# Designing an antibody Fv against an actinomycete carrier domain

Target, a carrier domain-containing protein from Actinomycetes: MSTQQSIIDHIAEAWLDGDADGLDAQVPLAELNIVDSAEIFSLVHYLQDRFRITVPLREIAPANFRDVEAIAALVERLRGEKEGAR

Starting Fv, with heavy (HC) and light (LC) chains each numbered sequentially: VH: EVQLVQSGAEVKKPGASVKVSCKASGYTFTNGRIHWVRQAPGQGLEWIGGIDPDDGYKKYRQKFQGRVTMTADTSTSTVYMELSSLRSEDTAVYYCARADRRVGPDSAGLTVDVWGQGTLVTVSS VL: DVQVTQSPSSLSASVGDRVTITCRSSQSLLRSSGKNLLSWYLHKPGKAPQLLIYEASNRESGVPDRFSGSGSGTDFTLTISSLQPEDFATYYCMQKLLLPWTFGQGTKVEIK

Predicted starting complex, target first:
């Protein structure tokens, strides 16, 4: 399962009652009302657990959480930095 | 005919727990999700949470986290909702409802279409 | 949470009247698929709620054609074209765009 698809499935389960109809990697997360408040930290917790990464507070920014495509790019960058530091 | 039949009315004291059952019939139990909604006297409808009986996935409204547990028994096609640490403000009619997958030529979607008859839970000292 | 607000809170009408109930959402209920994730329910005391309209405008099977839904985005309307005695009930809109699902406060329709 791709990084994007994993994130889409999680968003659908967590916020949409499993209904991913019309949800793809380019749908703005602002339409889902999860880019502000405690909901964003729930999503960050999922990313850290699922992809075995640490998301630094500085990375919790609008550009990185605009849509699933942006989140997936962040995840892959952080995975590469973690593997490179080994 | 799709039906959701709930257990009977309950009277409880503050601090107790209640477990309400919702028995489904007339459809493949694992094809739909079951949600719980309550209505306190003189109030509107309030979503409590839901469960997918296929894999046991659950989601609860934040205010009920830590007090509510939903389970499904596929052998009896029954969903249970248990609410603990009851308070007087938990006095309400509790409904179960099915979110059915609607498959069409242009889309698939979930629709909350069938509701149980309701279970009155009264919490009084 | 997505908030939905109904208007009016109650109304009285005669058999045969046209009745209009509105529902307003704090954010758009339109998915990129083109669906508006708003349902309308009829609720009578001691009975299960009954689905009337799903996806803003689709009438549920078995619901009389005097019931219709319209609107898109944030503003939605349930219309009863010719009120019947059995239509005395409380009506609710519900959004299912996002969990937690939220309901309008209800509109009580009383028959004169």
């Amino acid at each position: 399962m791709s990084t994007q698809q994993s994130i889409i499935d999680h968003i659908a389960e967590a916020w949409l009652d499993g209904d991913a109809d019309g949800l793809d990697a380019q749908v703005p997360l602002a339409e889902l009302n999860i880019v502000d408040s405690a909901e964003i930290f729930s999503l960050v917790h999922y990313l850290q657990d699922r992809f075995r990464i640490t998301v630094p507070l500085r990375e919790i920014a609008p550009a990185n959480f605009r849509d699933v495509e942006a989140i997936a790019a962040l995840v892959e960058r952080l995975r590469g930095e973690k593997e490179g530091a080994r | 005919e799709v039906q959701l039949v709930q257990s009977g009315a309950e009277v409880k004291k503050p601090g107790a727990s209640v477990k309400v059952s919702c028995k489904a019939s007339g459809y493949t139990f694992t094809n739909g999700r079951i949600h719980w909604v309550r209505q306190a006297p003189g109030q509107g409808l309030e979503w409590i949470g839901g469960i997918d009986p296929d894999d046991g996935y659950k989601k609860y409204r934040q205010k009920f986290q830590g007090r509510v547990t939903m389970t499904a028994d596929t052998s009896t096609s029954t969903v249970y909702m248990e609410l603990s640490s009851l308070r007087s403000e938990d006095t309400a009619v509790y409904y179960c409802a099915r979110a059915d997958r609607r498959v069409g030529p242009d889309s698939a979607g979930l629709t909350v279409d069938v509701w149980g008859q309701g279970t009155l839970v009264t919490v009084s000292s | 949470d997505v908030q939905v607000t109904q208007s009016p809170s109650s109304l009285s009408a005669s058999v045969g009247d046209r009745v209009t109930i509105t529902c307003r959402s704090s954010q758009s209920l339109l998915r990129s698929s083109g669906k508006n994730l708003l349902s309308w329910y009829l609720h009578k005391p001691g009975k299960a709620p009954q689905l009337l309209i799903y996806e803003a405008s689709n009438r549920e099977s078995g619901v009389p054609d005097r019931f219709s839904g319209s609107g898109s985005g944030t503003d939605f309307t349930l219309t009863i074209s010719s009120l019947q005695p059995e239509d005395f009930a409380t009506y609710y809109c519900m959004q299912k765009l996002l969990l937690p699902w939220t309901f309008g406060q209800g509109t009580k329709v009383e028959i004169k």

All structures and binding outcomes here were computed predictions, with no experiment behind them.

## The heavy-chain loops and the target's acidic surface

The first candidate was HC p.Arg33Tyr / LC p.Lys35Arg. Neither original residue had assignable contacts, because the starting Fv could not be placed reliably on the target. With these mutations, predicted affinity fell, and the start remained the working design. The placement stayed uncertain, so no contact explained the drop.

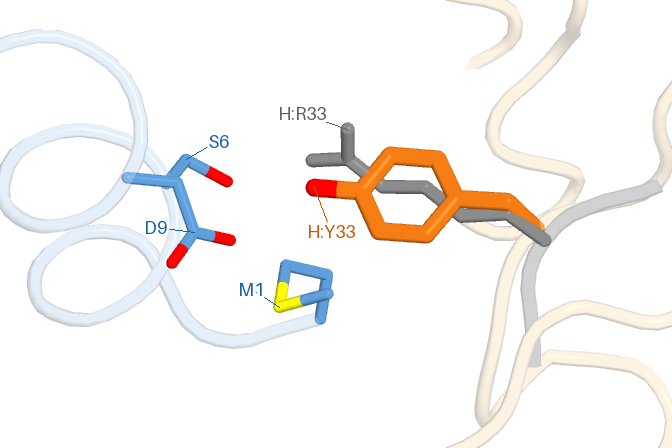
Overlay of HC p.Arg33Tyr, with the old side chain gray, the new one orange and target Met1, Ser6 and Asp9 blue. Here and below, any dashes link polar atoms that lie close in one sampled model; the discussion ignores those that don't recur across predictions.

HC p.Asp52Asn / p.Asp106Gly / p.Leu110Ile likewise replaced residues with no known partners. Affinity was predicted to increase, and this became the working design. In the now defined complex, HC Ile110 rested against target Asp19, HC Asn52 grazed target Glu13, and HC Gly106 made no lasting contact. Shedding two carboxylates may have eased repulsion from this acidic target.

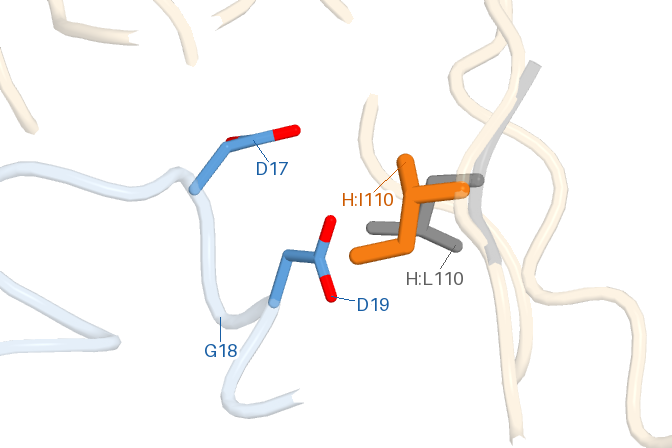
HC p.Leu110Ile beside target Asp17, Gly18 and Asp19.

Next came LC p.Arg31Tyr / p.Leu37Lys / p.Leu99Asn. LC Arg31 had salt-bridged target Asp19 and hydrogen-bonded the target backbone at Asp19 and Asp21, while LC Leu37 had brushed Asp19. LC Leu99 had lain against target Trp15 and Asp17, with a main-chain hydrogen bond to Trp15. Where these mutations were made, computed affinity slipped, and they were dropped. No dependable complex emerged, possibly because the arginine's polar contacts were needed.

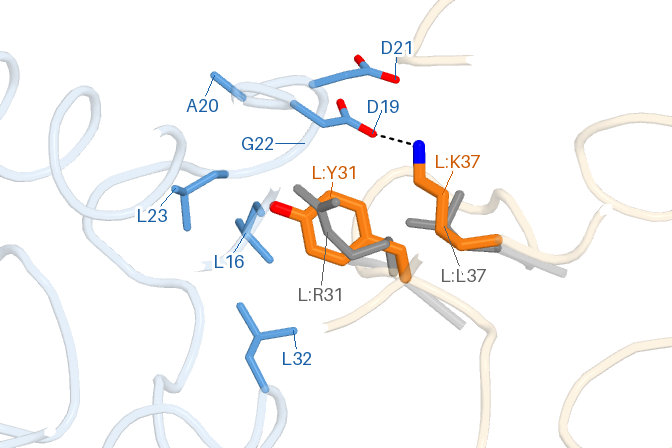
LC p.Arg31Tyr / p.Leu37Lys near target Asp19, Asp21 and Gly22.

In HC p.Lys58Thr / LC p.Trp101Phe, the lysine had lacked a steady partner and the tryptophan had leaned on target Asp17. Taken together, the pair appeared to favor predicted binding and was carried forward. LC Phe101 kept the Asp17 contact, and HC Thr58 had no steady partner either. HC Ile110 reached target Gly18, while HC Arg33 lost a salt bridge to target Asp17. The smaller ring may have let the loops settle differently, but the contacts did not clearly explain the gain.

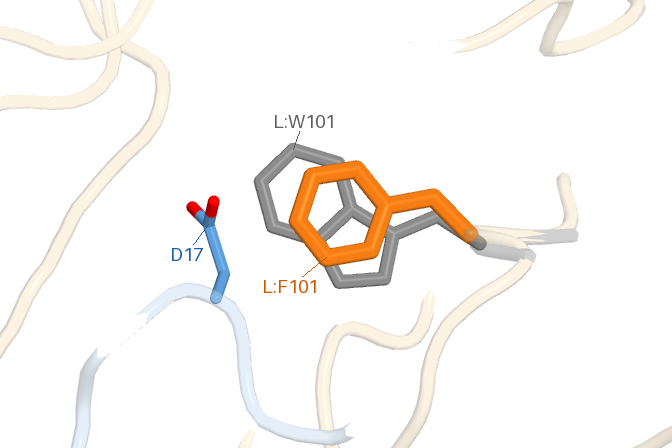
LC p.Trp101Phe beside target Asp17.

## Around target Glu13, Trp15 and Asp17

HC p.Arg33Tyr / HC p.Ile110Val / LC p.Leu99Arg altered three contact residues. HC Arg33 had salt-bridged target Glu13 and held target Asp17 through packing and a bond to its backbone. HC Ile110 had covered target Gly18 and Asp19, and LC Leu99 target Trp15 and Asp17. Modeling suggested much looser binding than in the working design, which was kept. The Fv had no reliable placement, perhaps because several neighboring anchors changed at once.

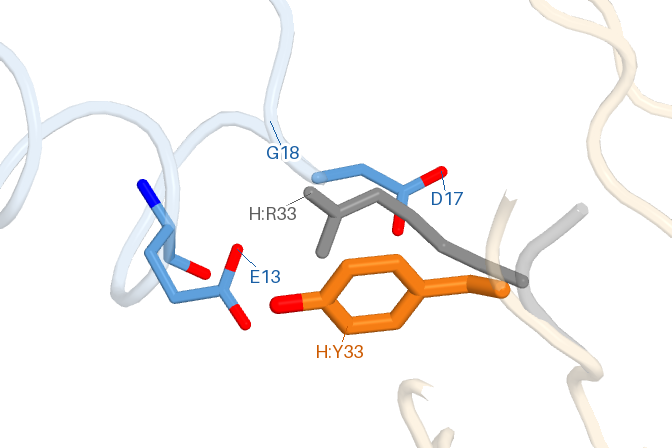
Overlay of HC p.Arg33Tyr with target Glu13, Asp17 and Gly18.

HC p.Arg33Tyr / LC p.Lys35Arg / LC p.Leu99Arg again changed the partners of target Glu13, Trp15 and Asp17, plus a lysine that had salt-bridged target Asp21. With this set, predicted affinity fell sharply, and it was discarded. The complex was unresolved, so keeping a positive charge at LC 35 apparently could not offset the other changes.

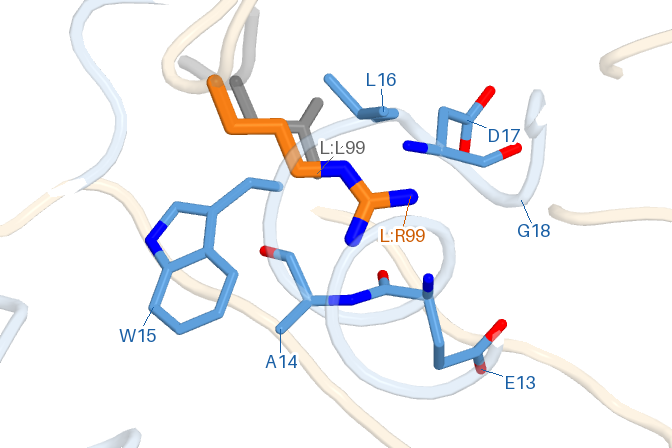
Overlay of LC p.Leu99Arg with target Trp15, Leu16 and Asp17.

Before HC p.Tyr57His / LC p.Leu98Asn / LC p.Leu99Ile, HC Tyr57 had sat against target Glu13 and Ala14, LC Leu98 against target Leu32, and LC Leu99 against target Trp15 and Asp17. Affinity was expected to decrease greatly, so the working design stood. No trustworthy arrangement was found, and lost nonpolar packing was a plausible cause.

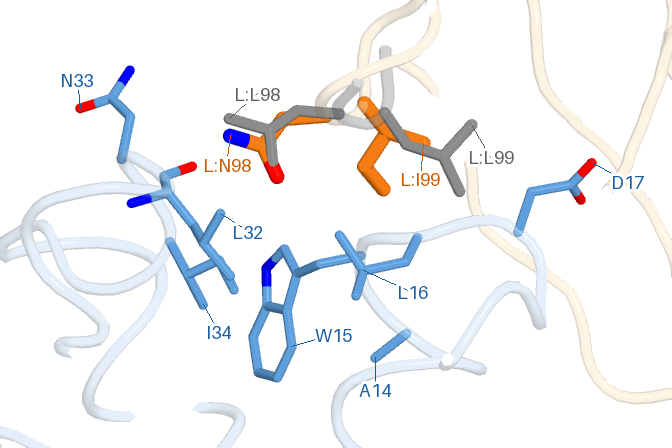
Overlay of LC p.Leu98Asn / p.Leu99Ile with target Trp15, Asp17 and Leu32.

HC p.Tyr57Arg / HC p.Ile110Leu / LC p.Leu99Ile revisited the tyrosine on target Glu13 and Ala14, the isoleucine on target Gly18 and Asp19, and the leucine on target Trp15 and Asp17. Here modeled affinity slipped, and nothing was retained. HC Arg57 salt-bridged target Glu13 and HC Leu110 met target Asp17, but HC Lys59 traded its bridge to target Glu39 for contact with target Ala14. LC Ile99 only skimmed its partners and lacked the main-chain bond, suggesting that a beta-branched residue fitted poorly.

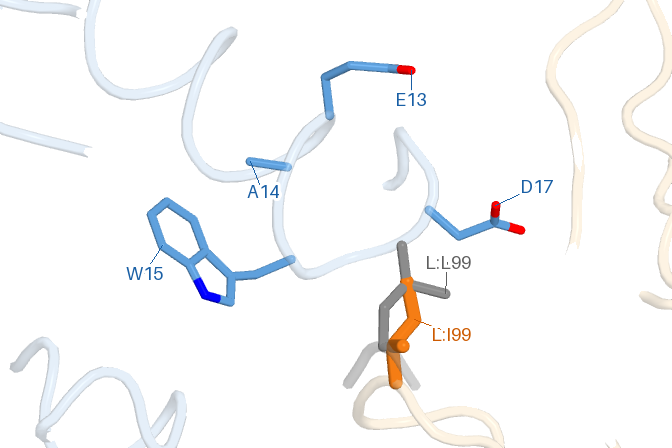
LC p.Leu99Ile beside target Trp15 and Asp17.

HC p.Arg33Gly / HC p.Tyr57Leu / LC p.Arg31Asn replaced, respectively, partners of target Glu13 and Asp17, of target Glu13 and Ala14, and of the target backbone at Asp19 and Asp21. As a group, the mutations appeared strongly to disfavor predicted binding and were set aside. The Fv could no longer be positioned with confidence, plausibly because two arginines facing acidic residues were gone.

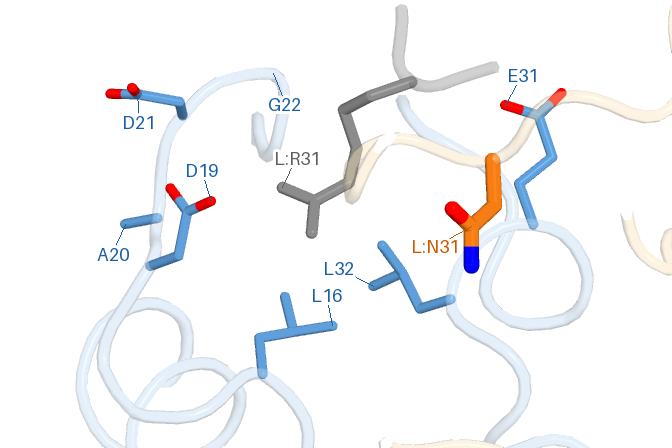
LC p.Arg31Asn near target Asp19, Asp21 and Gly22.

## The target loop from Asp17 to Gly22

In HC p.Tyr57Asn / HC p.Ala108Pro / LC p.Ser33Tyr, the tyrosine had contacted target Glu13 and Ala14. The alanine had grazed target Asp21, which the serine had both touched and hydrogen-bonded. The model suggested far looser binding, leaving the working design unchanged. Without a credible complex the cause stayed open, though a bulky ring may have been a poor substitute for the small serine.

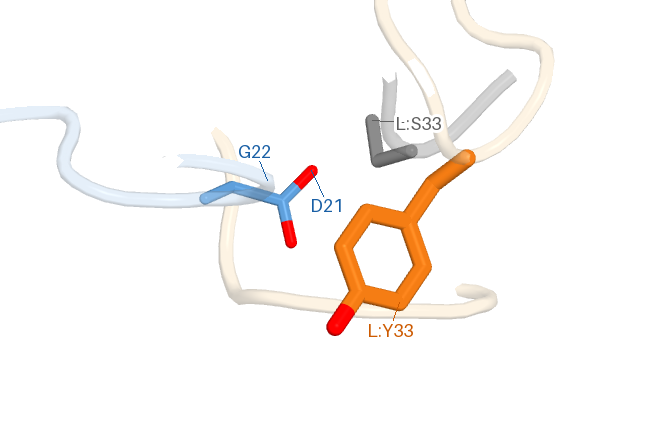
Overlay of LC p.Ser33Tyr with target Asp21 and Gly22.

LC p.Ser32Gly / p.Leu97Asp / p.Phe101His followed. The serine had bonded to the backbone of target Gly22, the leucine had brushed target Trp15 and Leu16, and the phenylalanine had rested on target Asp17. With these mutations, predicted affinity stayed about where it was, and they were not adopted. LC His101 added a hydrogen bond to target Asp17, LC Gly32 and Asp97 made only glancing contacts, and LC Ser33 stopped packing against target Asp21. Gains and losses may have canceled.

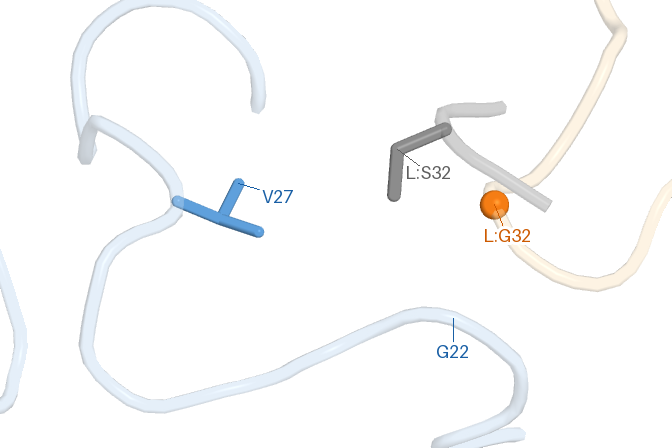
LC p.Ser32Gly near target Gly22 and Val27.

HC p.Arg33Tyr / p.Ile110Val changed the arginine holding target Glu13 and Asp17 and the isoleucine over target Gly18 and Asp19. For this pair, affinity was predicted to decrease steeply, and the candidate was dropped. Its placement was uncertain. Losing the Glu13 salt bridge may have been costly in this background, though neither mutation was isolated.

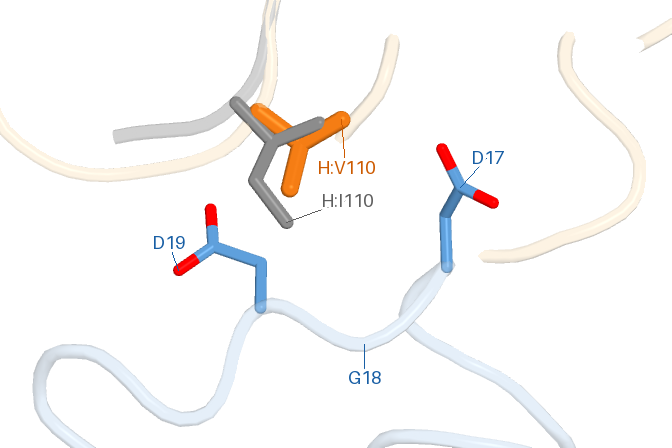
Overlay of HC p.Ile110Val with target Asp17, Gly18 and Asp19.

Ahead of HC p.Asp55Glu / HC p.Gly109Arg / LC p.Lys35Arg, HC Asp55 had sat near the like-charged target Glu13, HC Gly109 had just reached target Asp19, and LC Lys35 had bridged target Asp21. Where these mutations were made, computed affinity climbed, and all three entered the working design. LC Arg35 salt-bridged both target Asp19 and Asp21, and HC Arg109 also bridged Asp21. HC Arg33 regained its bridge to target Asp17, while HC Glu55 remained near target Glu13. The broad guanidinium groups probably suited the loop's clustered carboxylates.

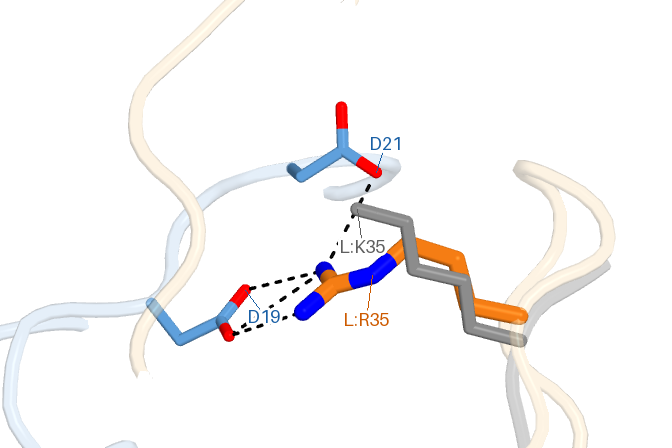
LC p.Lys35Arg beside target Asp19 and Asp21.

HC p.Pro105His / LC p.Arg31Tyr / LC p.Arg35Lys replaced a proline that had grazed target Asp21 and two arginines that had each gripped target Asp19 and Asp21. Taken together, they appeared to disfavor predicted binding heavily and were rejected. HC His105 and LC Lys35 found no stable partner, LC Tyr31 lay against target Gly22, and HC Ser107 and LC Ser33 lost hydrogen bonds to target Asp21. The polar network around this loop had apparently unraveled.

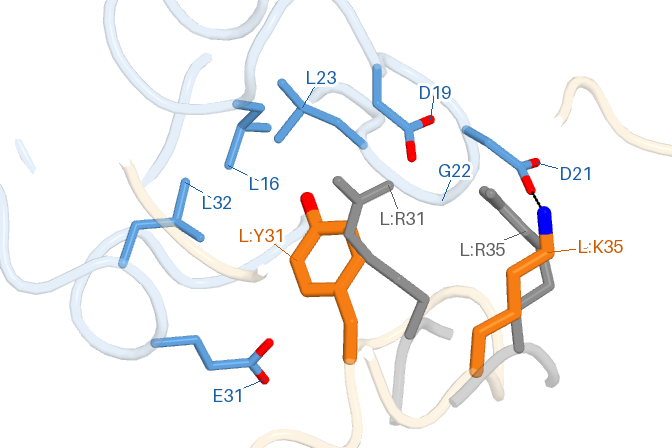
LC p.Arg31Tyr / p.Arg35Lys near target Asp19, Asp21 and Gly22.

## Where the target helix meets the loop

In HC p.Glu55Arg / p.Ala99Val, the glutamate had been close to target Glu13 and the alanine had lightly touched target Asp17. The modeled complex suggested looser binding, so the working design was kept. HC Arg55 formed no steady contact, and HC Val99 still only brushed target Asp17. HC Ser107 and Arg109 let go of target Asp21, which may have outweighed any relief from repulsion.

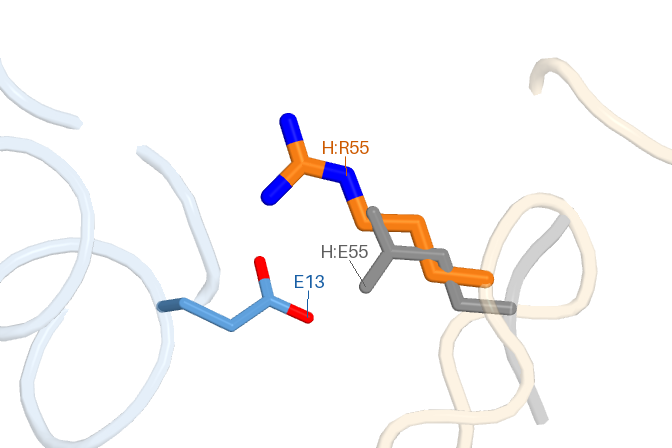
HC p.Glu55Arg near target Glu13.

HC p.Arg33Tyr / HC p.Ile110Val / LC p.Leu99Arg was then tried again. HC Arg33 had bridged target Glu13 and Asp17, HC Ile110 had spanned target Asp17 to Asp19, and LC Leu99 had lain on target Trp15 and Asp17. With these mutations, predicted affinity rose, giving a new working design with a shifted pose. HC Tyr33 hydrogen-bonded target Glu13, HC Val110 contacted target Asp17 and Asp19, and HC Tyr57 moved onto target His10 and Trp15. LC Arg99 bridged target Asp17, touched target Leu16 and made a backbone hydrogen bond with target Asn33. The same set had fared far worse before HC Glu55, HC Arg109 and LC Arg35 arrived, so their stronger hold on the acidic loop, through the two arginines, may have permitted the shift.

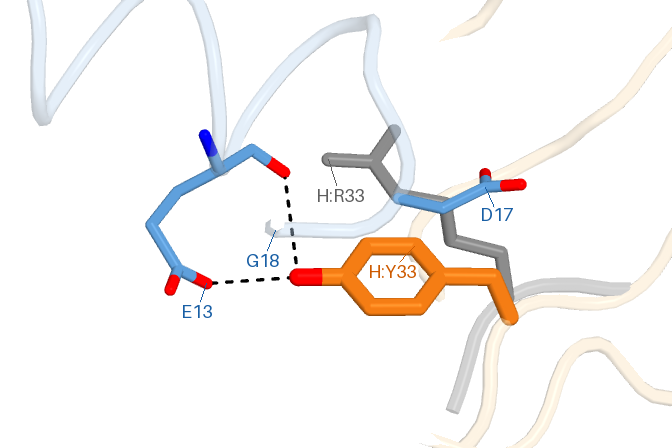
Overlay of HC p.Arg33Tyr with target Glu13, Asp17 and Gly18.

HC p.Arg101His / LC p.Arg35Lys / LC p.Arg99Ile exchanged arginines that had salt-bridged target Glu13, target Asp19 and Asp21, and target Asp17, respectively. Affinity was expected to decrease greatly, and the mutations were not kept. No convincing complex remained, probably because charge pairing was weakened across the site.

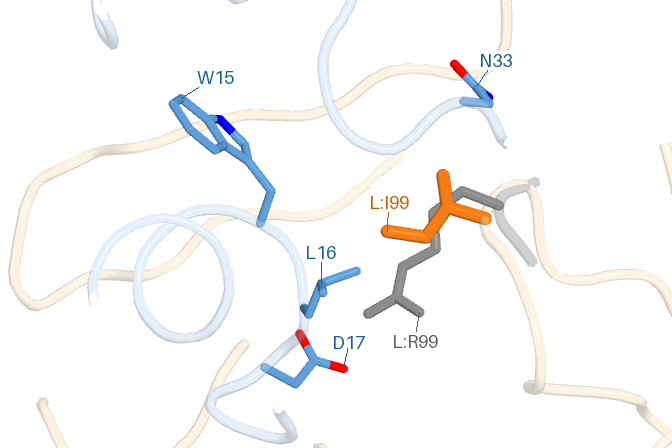
Overlay of LC p.Arg99Ile with target Leu16, Asp17 and Asn33.

HC p.Tyr33Arg / HC p.Val110Ile / LC p.Arg99Lys changed the tyrosine on target Glu13 and Asp17, the valine on target Asp17 and Asp19, and the arginine on target Leu16, Asp17 and Asn33. Where they were made, predicted affinity slid a long way, and the working design stood. The pose shifted, with HC Arg33 bridging target Glu13 and HC Ile110 engaging target Asp19. LC Lys99 kept only target Asp17, HC Tyr57 left target His10 and Trp15, and HC Glu55 again neared target Glu13. Positive charge alone apparently could not hold the favored arrangement.

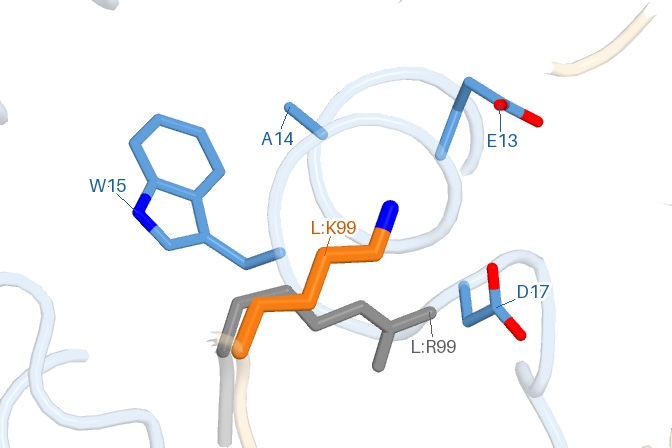
Overlay of LC p.Arg99Lys with target Trp15 and Asp17.

## The whole interface

The best design, predicted to bind far better than the start and with a confidently modeled interface, was: VH: EVQLVQSGAEVKKPGASVKVSCKASGYTFTNGYIHWVRQAPGQGLEWIGGINPDEGYTKYRQKFQGRVTMTADTSTSTVYMELSSLRSEDTAVYYCARADRRVGPGSARVTVDVWGQGTLVTVSS VL: DVQVTQSPSSLSASVGDRVTITCRSSQSLLRSSGRNLLSWYLHKPGKAPQLLIYEASNRESGVPDRFSGSGSGTDFTLTISSLQPEDFATYYCMQKLLRPFTFGQGTKVEIK

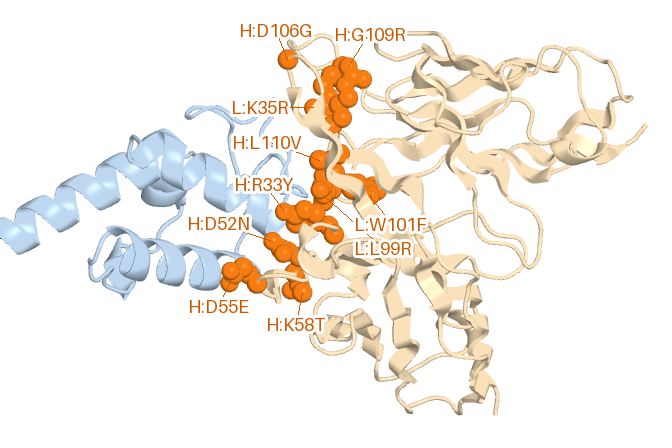
The final complex, with the target pale blue, the binder pale orange and side chains that differ from the start as orange spheres.

The predictions favored well-placed positive side chains against the target's acids: HC Arg101 for Glu13, LC Arg99 for Asp17, LC Lys96 for Asp19, LC Arg35 for Asp19 and Asp21, and HC Lys59 for Glu39. They also favored a hydrogen-bonding tyrosine at HC 33, an aromatic HC Tyr57 against target His10, Ala14 and Trp15, and a compact nonpolar residue at HC 110. LC Arg31 and a small polar LC Ser33 completed the hold on target Asp21.

Because mutations always came in groups, these preferences were inferences. Every candidate that replaced HC Tyr57 or LC Arg31, or returned LC Arg35 to lysine, lost predicted affinity. The models argued against those changes, against adding charge that had no partner, and against rearranging the contacts at target Glu13 and Asp17 before target Asp19 and Asp21 were firmly held.